Mutating a helical minibinder against a putative transcriptional regulator

The target is a putative transcriptional regulator, or possibly one domain of it. Its binding site is mostly helical, a strip of leucine, isoleucine and methionine side chains with charged and polar neighbours.

Target sequence: MNEERYRPRYVIHVAAELIGVKTHTLRYYERSGLVKPQRSSGNIRLYSESDIETLRRVRSLMEDLGVNLAGVEVITNMLLKMNDLIKENEKLRAQLTRLQEGNL

Starting binder sequence: MSRRRRRRIRRIARRVRRIRRRVERAIGAGDLRGALAAALKYAALVIELVEVFGVDATELAKEAKEVLEAVLDKTEERRRRRR

Backbone model:
């Protein structure tokens, strides 16, 4: 498990540089529901490495492939759904392997 | 499993192989919008297998995710080369 990818790290201007967009674009993505960065106690947005990866995909879809906001949401939800299906199956397989080893 | 259900699953599996080939051809032709469209149809079929038919399609789900990610990665790679 790589928990460092999910650790909040980057304030908005650093995240914008890493992604290659302006800060107002990141605020637009957040308002649109495409990302939900964590907030510090001072209500400052903090982006994780995982957030940066997600937002680079959003940029590629919108700027390079001409996908509109609704299309980005569909694609993002499909990726999330497939990740959830894979993760659930890996958990079940690990449980079955443990039970099978215990019975030998 | 019924014969009707098994026949439907085999039909979807054939479509999955055909769509994968289509994604590869579109990438090779530089048609990343076409590749994305085909990859989305692939992902939709896999989700249908899991949600509607209850098929354990974990390997297909991994493959569909990889195909979508490959199209997105190729798009980012092309952007970098233009600079």
């Amino acid at each position: 498990m790589n928990e460092e990818r999910y650790r909040p790290r980057y304030v908005i201007h650093v995240a914008a540089e890493l992604i290659g967009v302006k800060t107002h674009t990141l605020r637009y993505y957040e308002r649109s529901g495409l990302v939900k960065p964590q907030r510090s106690s001072g209500n400052i947005r903090l982006y994780s490495e995982s957030d940066i990866e997600t937002l680079r995909r959003v940029r590629s879809l919108m700027e390079d492939l001409g996908v509109n906001l609704a299309g980005v949401e569909v694609i993002t939800n499909m990726l999330l759904k497939m990740n959830d299906l894979i993760k659930e199956n890996e958990k079940l397989r690990a449980q079955l392997t443990r039970l099978q080893e215990g019975n030998l | 499993m019924s014969r009707r259900r098994r026949r439907r699953i085999r039909r979807i599996a054939r479509r999955v192989r055909r769509i994968r080939r289509r994604v590869e051809r579109a990438i090779g032709a530089g048609d990343l919008r076409g590749a994305l469209a085909a990859a989305l149809k692939y992902a939709a079929l896999v989700i249908e297998l899991v949600e509607v038919f209850g098929v354990d399609a974990t390997e297909l789900a991994k493959e569909a995710k990889e195909v979508l990610e490959a199209v997105l990665d190729k798009t980012e790679e092309r952007r970098r080369r233009r600079r």

The 83-residue binder meets the site with its second and third helices. All structures and outcomes here are computed rather than measured, and real binding may differ. Each variant is compared with the reference, the best design so far, which is initially the starting binder. Residues belong to the binder unless marked as the target's.

1. The first variant is R33E+A64M+K65L. In helix 2, R33 rests against target L65 and hydrogen-bonds to its backbone. In helix 3, A64 grazes target M82, and K65 lies against target M82 and N83. If the binder takes on these mutations, its predicted engagement with the target is impaired. No reliable bound arrangement emerges, so the new contacts are unknown. Glutamate cannot donate arginine's hydrogen bond, which may contribute, but the mutations cannot be judged separately.

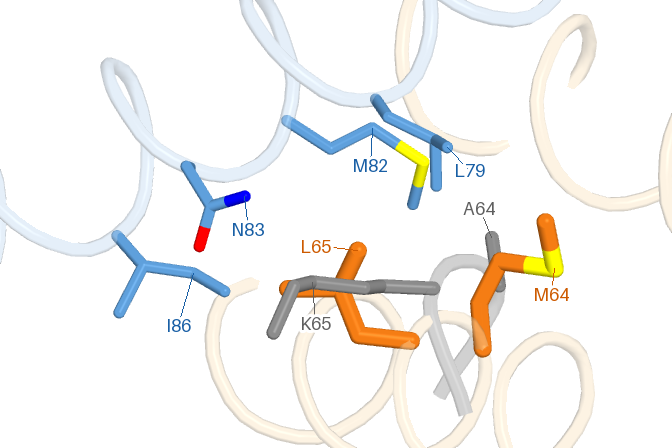
K65L and A64M beside target L79, M82, N83 and I86, with old side chains gray, new ones orange and target residues blue. Only one of the repeated predictions is pictured each time, with dashes for its possible hydrogen bonds; the text follows the consensus of the predictions, so the two can differ.

2. L36R+A44P+L68V alters L36, which contacts target I75, A44, which brushes target M78, and L68, which contacts target L79. With these mutations, the binder's modelled hold loosens greatly, and its placement becomes uncertain. Plausible causes include a charge facing nonpolar surface, a proline interrupting the backbone hydrogen bonds of helix 2, and valine's shorter reach.

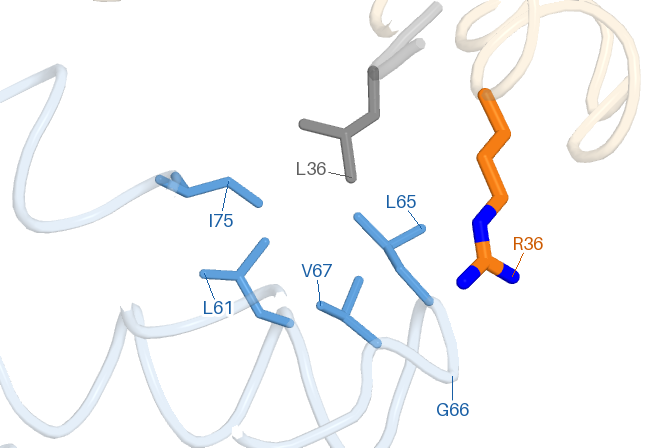
L36R, with the variant superimposed on the earlier design's pose, near target L61, L65, V67 and I75.

3. Next comes Y42K+E69N+E76V. Y42 has no lasting target contact, E69 only skims target R57 and L79, and E76 sits near the similarly charged target D64. According to the prediction, this variant binds far better than the reference, and it becomes the new reference. N69 hydrogen-bonds to target R57, V76 packs against the same arginine, and K42 stays out of contact. Among other shifts, L32 reaches target L65 and L72 reaches target I75. Arginine has a polar tip and a hydrocarbon stem, so a polar partner and a compact nonpolar one may suit it, although no single mutation can take the credit.

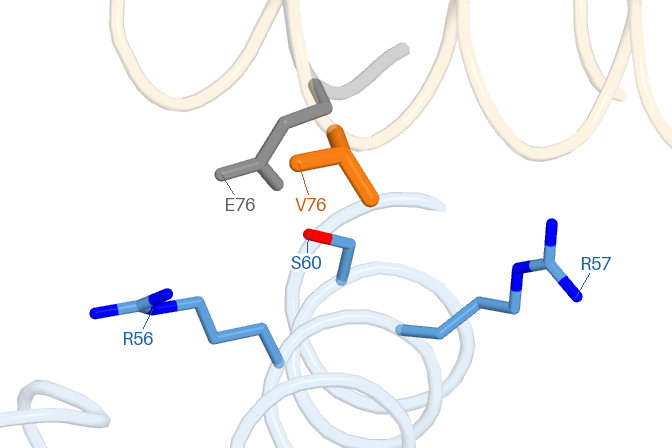
E76V beside target R56, R57 and S60.

4. L40M changes a helix 2 leucine that lies against target I75 and M78. The thing to know about L40M is that it strengthens the predicted interaction, so it is carried into the reference. M40 touches the same residues, leaving the gain unexplained by contacts alone. Its flexible, unbranched chain may fit this nonpolar patch more comfortably.

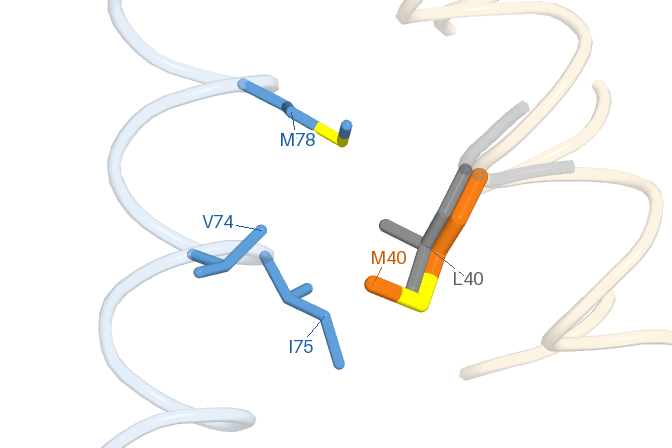
L40M beside target V74, I75 and M78.

5. In V55P+K65A+K74A, neither the loop residue V55 nor K74 starts with a steady target contact, while K65 touches target M82 and hydrogen-bonds to target N83. Predicted binding under these mutations is severely impaired. A65 retains only target M82, P55 meets target L92, and E51 stops packing against target K81. Alanine may cover too little surface, and proline may constrain the loop unfavorably.

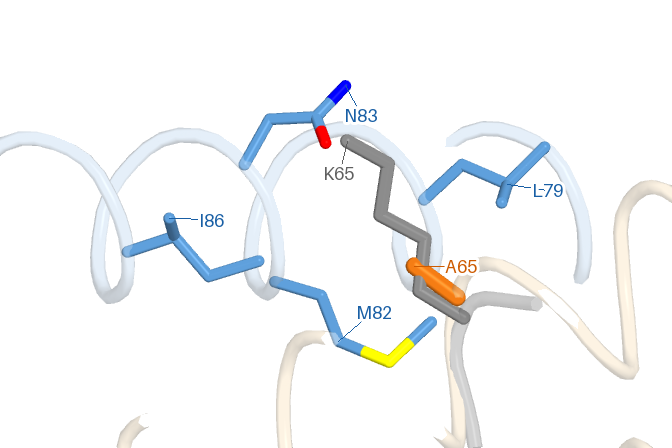
K65A beside target L79, M82, N83 and I86.

6. K65E+L68F+N69E falls entirely in helix 3, where K65 meets target M82 and N83, L68 meets target L79, and N69 hydrogen-bonds to target R57. If the binder adopts this set, its engagement is expected to suffer. E65 shifts to target I86, F68 spreads over target I75, M78 and L79, and E69 forms a salt bridge with target R57. These attractive-looking contacts do not explain the decline. A43 loses target M78, however, so the large ring may be crowding its neighbours.

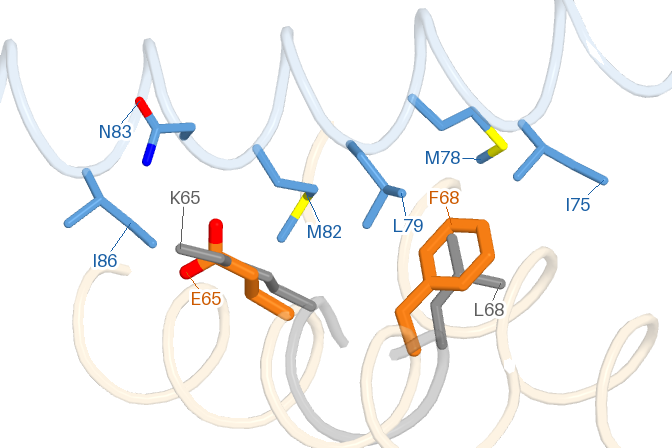
K65E and L68F with target I75, M78, L79, M82, N83 and I86.

7. M40L+T75I+V76E restores two starting residues and alters a threonine. In the reference, M40 covers target I75 and M78, T75 touches target L65, and V76 leans on target R57. With these mutations, the computed hold loosens sharply. L40 keeps methionine's partners and the binder's I75 adds target S60, but E76 only grazes target R56, R57 and S60. L32 and A43 also lose packing contacts. Undoing the favorable L40M probably adds to the cost of leaving target R57 less covered.

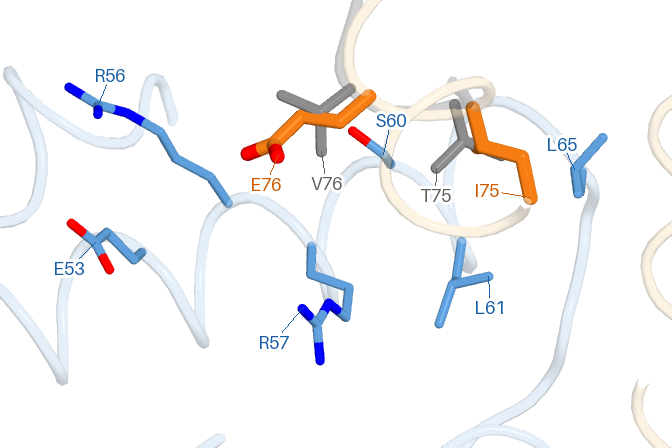
T75I and V76E near target R56, R57, S60 and L65.

8. V76E alone replaces the valine resting on target R57. According to the prediction, this variant binds worse than the reference. E76 makes only glancing contact with target R56 and S60, and forms no salt bridge despite the nearby arginines. Valine's packing thus seems more useful here than a nominally complementary charge. The decline is smaller than in variant 7, suggesting that the other mutations there together carry a cost of their own.

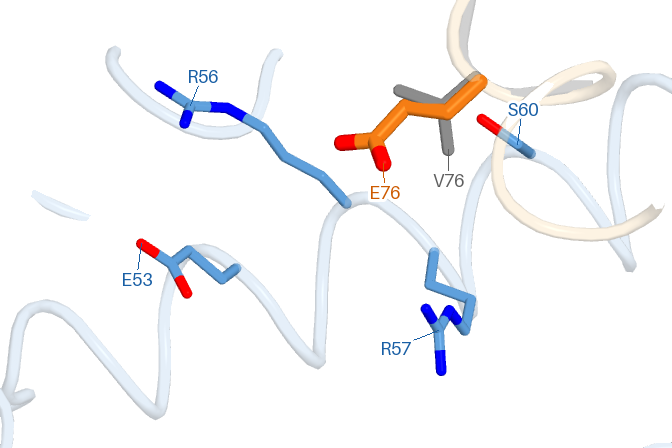
V76E beside target E53, R56, R57 and S60.

9. L32I+K62R+V76M preserves the chemical class of each residue. L32 touches target L65, K62 touches target I86, and V76 touches target R57. The point to note is that the combination weakens the modelled interaction. Each new residue keeps the old partner, and R62 adds a salt bridge to target E90, yet N69 loses its hydrogen bond to target R57. The longer methionine may disturb that arginine, though its effect is not isolated.

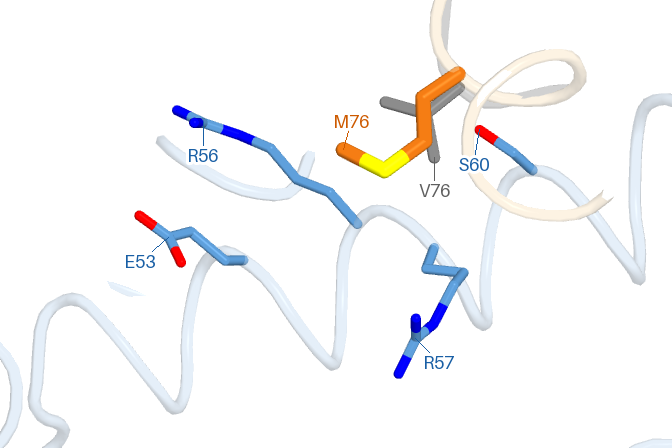
V76M beside target E53, R56, R57 and S60.

10. V55P now appears by itself, at a loop position with no persistent target contact. Predicted binding under this mutation is impaired. P55 scarcely reaches target N89, so contacts offer little explanation. Proline restricts the backbone and may hinder the turn between the binding helices. This could account for part of the larger decline in variant 5.

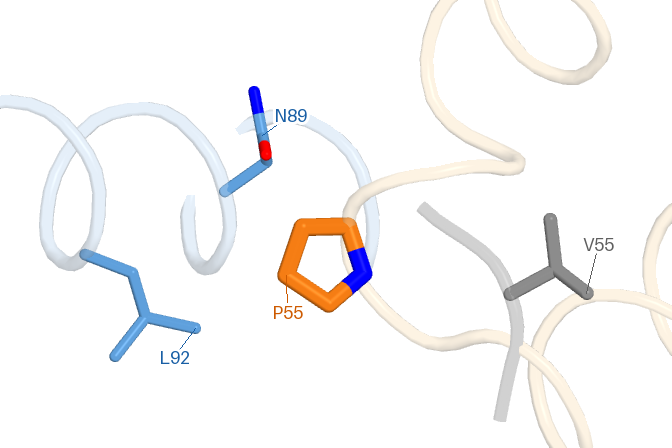
V55P near target N89 and L92, with the old binder superimposed on the new pose.

11. T75H replaces the small helix 3 residue that lies against target L65. If the binder takes on T75H, its engagement is expected to fall steeply. H75 contacts target S60, D64 and L65 and hydrogen-bonds to the aspartate. Meanwhile L32 loses target L65 and L72 loses target I75. The ring probably acts as a wedge, gaining local contacts at the expense of hydrophobic packing nearby.

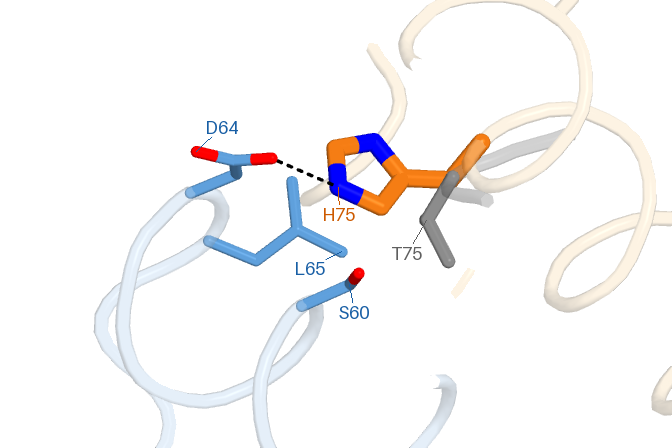
T75H beside target S60, D64 and L65.

12. L72D changes a leucine nestled among target R57, L61 and I75. With L72D, the predicted hold slackens greatly. D72 touches target R57 and forms a salt bridge with it, but leaves both nonpolar partners. D73 loses its own salt bridge to that arginine, and V76 no longer packs against it. The new ion pair apparently displaces existing interactions while leaving hydrophobic surface poorly covered.

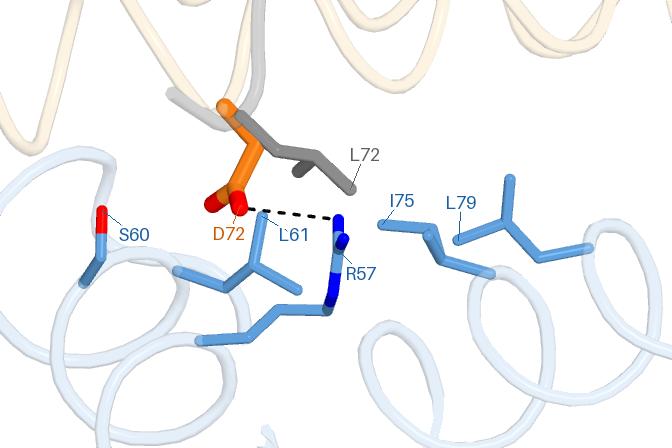
L72D among target R57, S60, L61, I75 and L79.

13. L72F puts an aromatic residue in place of the same leucine, whose partners are target R57, L61 and I75. According to the prediction, this variant binds far worse than the reference. F72 keeps those partners and adds target L79, but V76 again parts from target R57. Together with L72D, this suggests that the position depends on leucine's size and shape as well as its hydrophobicity.

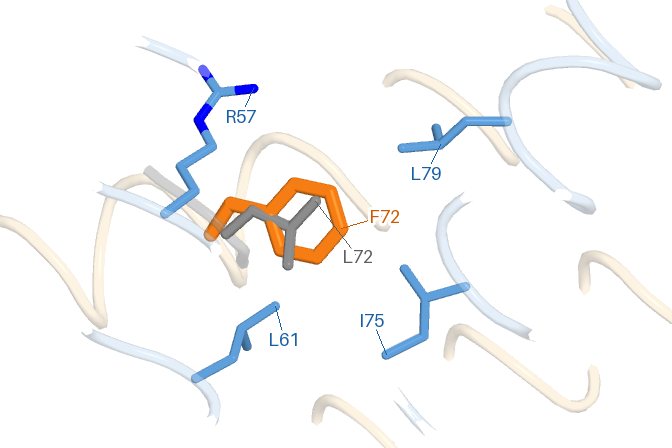
L72F among target R57, L61, I75 and L79.

14. E51D+A64L+L68F alters E51, which forms a salt bridge with target K81, A64, which just reaches target M82, and L68, which rests on target L79. What matters about this set is that it greatly weakens the predicted interaction. The binder cannot be placed with confidence, so any explanation is tentative. Aspartate may be too short for the salt bridge, and the enlarged side chains may overfill the middle of the interface.

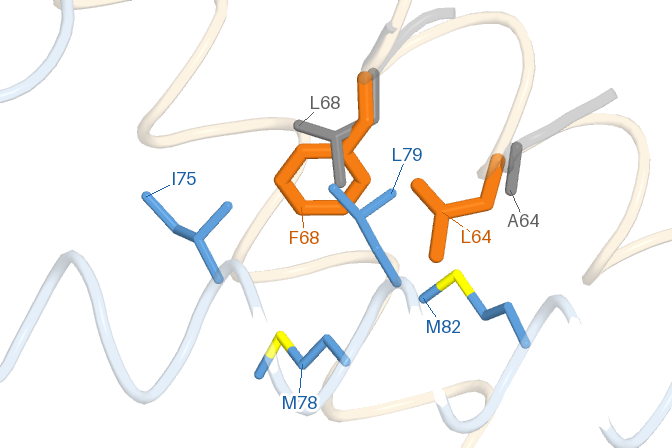
L68F and A64L near target I75, M78, L79 and M82.

15. K65V replaces the lysine that lies along target M82 and N83 and hydrogen-bonds to the latter. Computed binding under K65V is roughly preserved, and the reference keeps its lysine. V65 gives up the hydrogen bond and sits against target L79 and M82. Nonpolar packing seems to compensate, so the bond to target N83 appears dispensable.

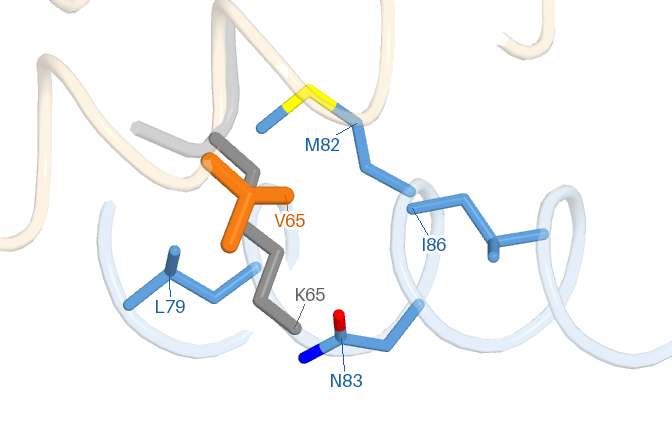
K65V beside target L79, M82, N83 and I86.

16. In V50L+V76A+R79M, the original V50 touches target L85 and V76 touches target R57. R79 forms salt bridges with target E63 and D64 while lying against the positively charged target R59. If the binder acquires these mutations, its modelled engagement is impaired. L50 keeps its partner, A76 merely brushes target S60, and M79 lies against target S60 and D64. Lost salt bridges and lost packing on target R57 are both likely contributors.

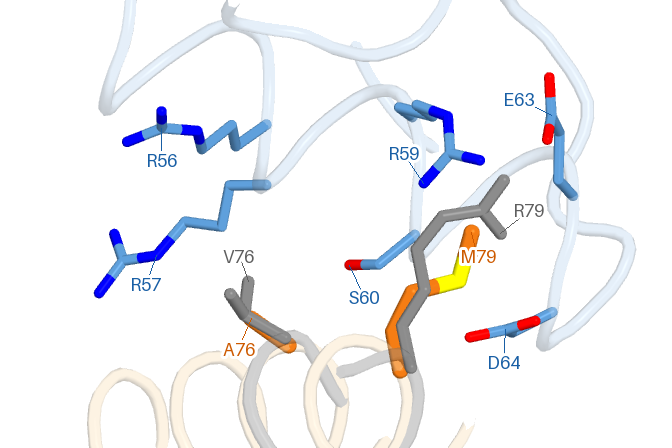
R79M and V76A near target R57, R59, S60, E63 and D64.

17. N69S shortens the residue that hydrogen-bonds to target R57. With N69S, the binder's expected hold loosens. S69 has only a faint contact with target L79, and the hydrogen bond is gone. Serine is polar but probably too short to reach the arginine, which supports a role for asparagine in the gain of variant 3.

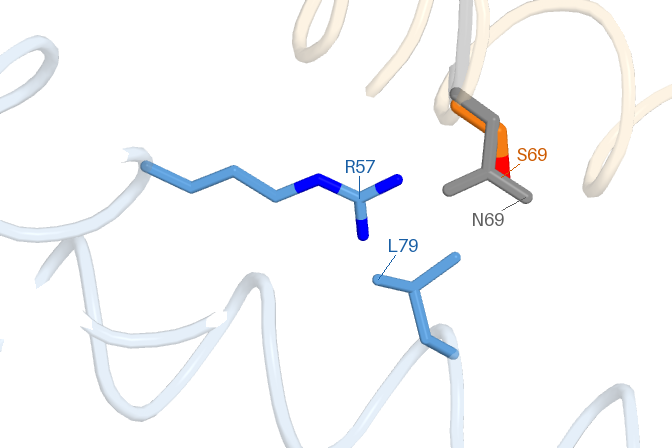
N69S beside target R57 and L79.

The best design overall is variant 4, which carries L40M+Y42K+E69N+E76V. It is predicted to bind far better than the starting binder, and its interface is modelled with confidence.

Final binder sequence: MSRRRRRRIRRIARRVRRIRRRVERAIGAGDLRGALAAAMKKAALVIELVEVFGVDATELAKEAKEVLNAVLDKTVERRRRRR

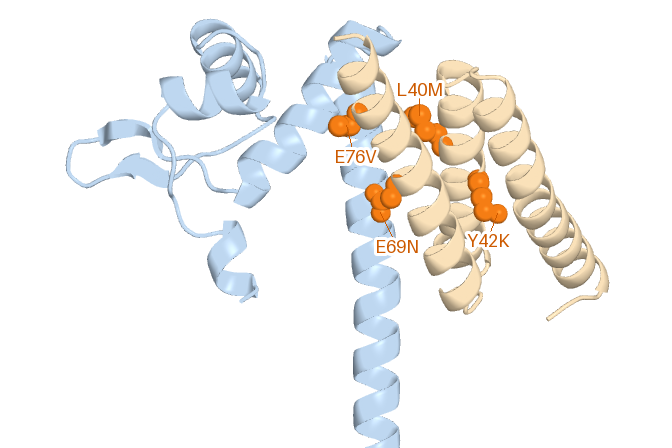
The whole final complex, with the target pale blue, the binder pale orange and side chains that differ from the start as orange spheres.

The predictions favor a closely fitted nonpolar face against this target. On helix 2, L32, L36, M40, A43, I47 and V50 cover the strip running from target L65 through target I75, M78 and M82 to target L85, with methionine preferred over leucine at position 40. On helix 3, L68 meets target L79, and L72 meets target L61 and I75, where leucine fares much better than aspartate or phenylalanine. Binder position 65 accepts either lysine or valine.

Around target R57, the predictions favor asparagine at position 69 for hydrogen bonding and a compact valine at 76 for packing. The favored design also retains the hydrogen bond from R33 to the target backbone, and salt bridges from E51 to target K81 and from R79 to target E63 and D64, although none of these residues is mutated alone.

The changes to avoid are proline at loop position 55, an acidic residue at 72 or 76, and a bulky ring at 72, 75 and possibly 68. In these models, an added contact or salt bridge is a poor trade when it disturbs the surrounding packing.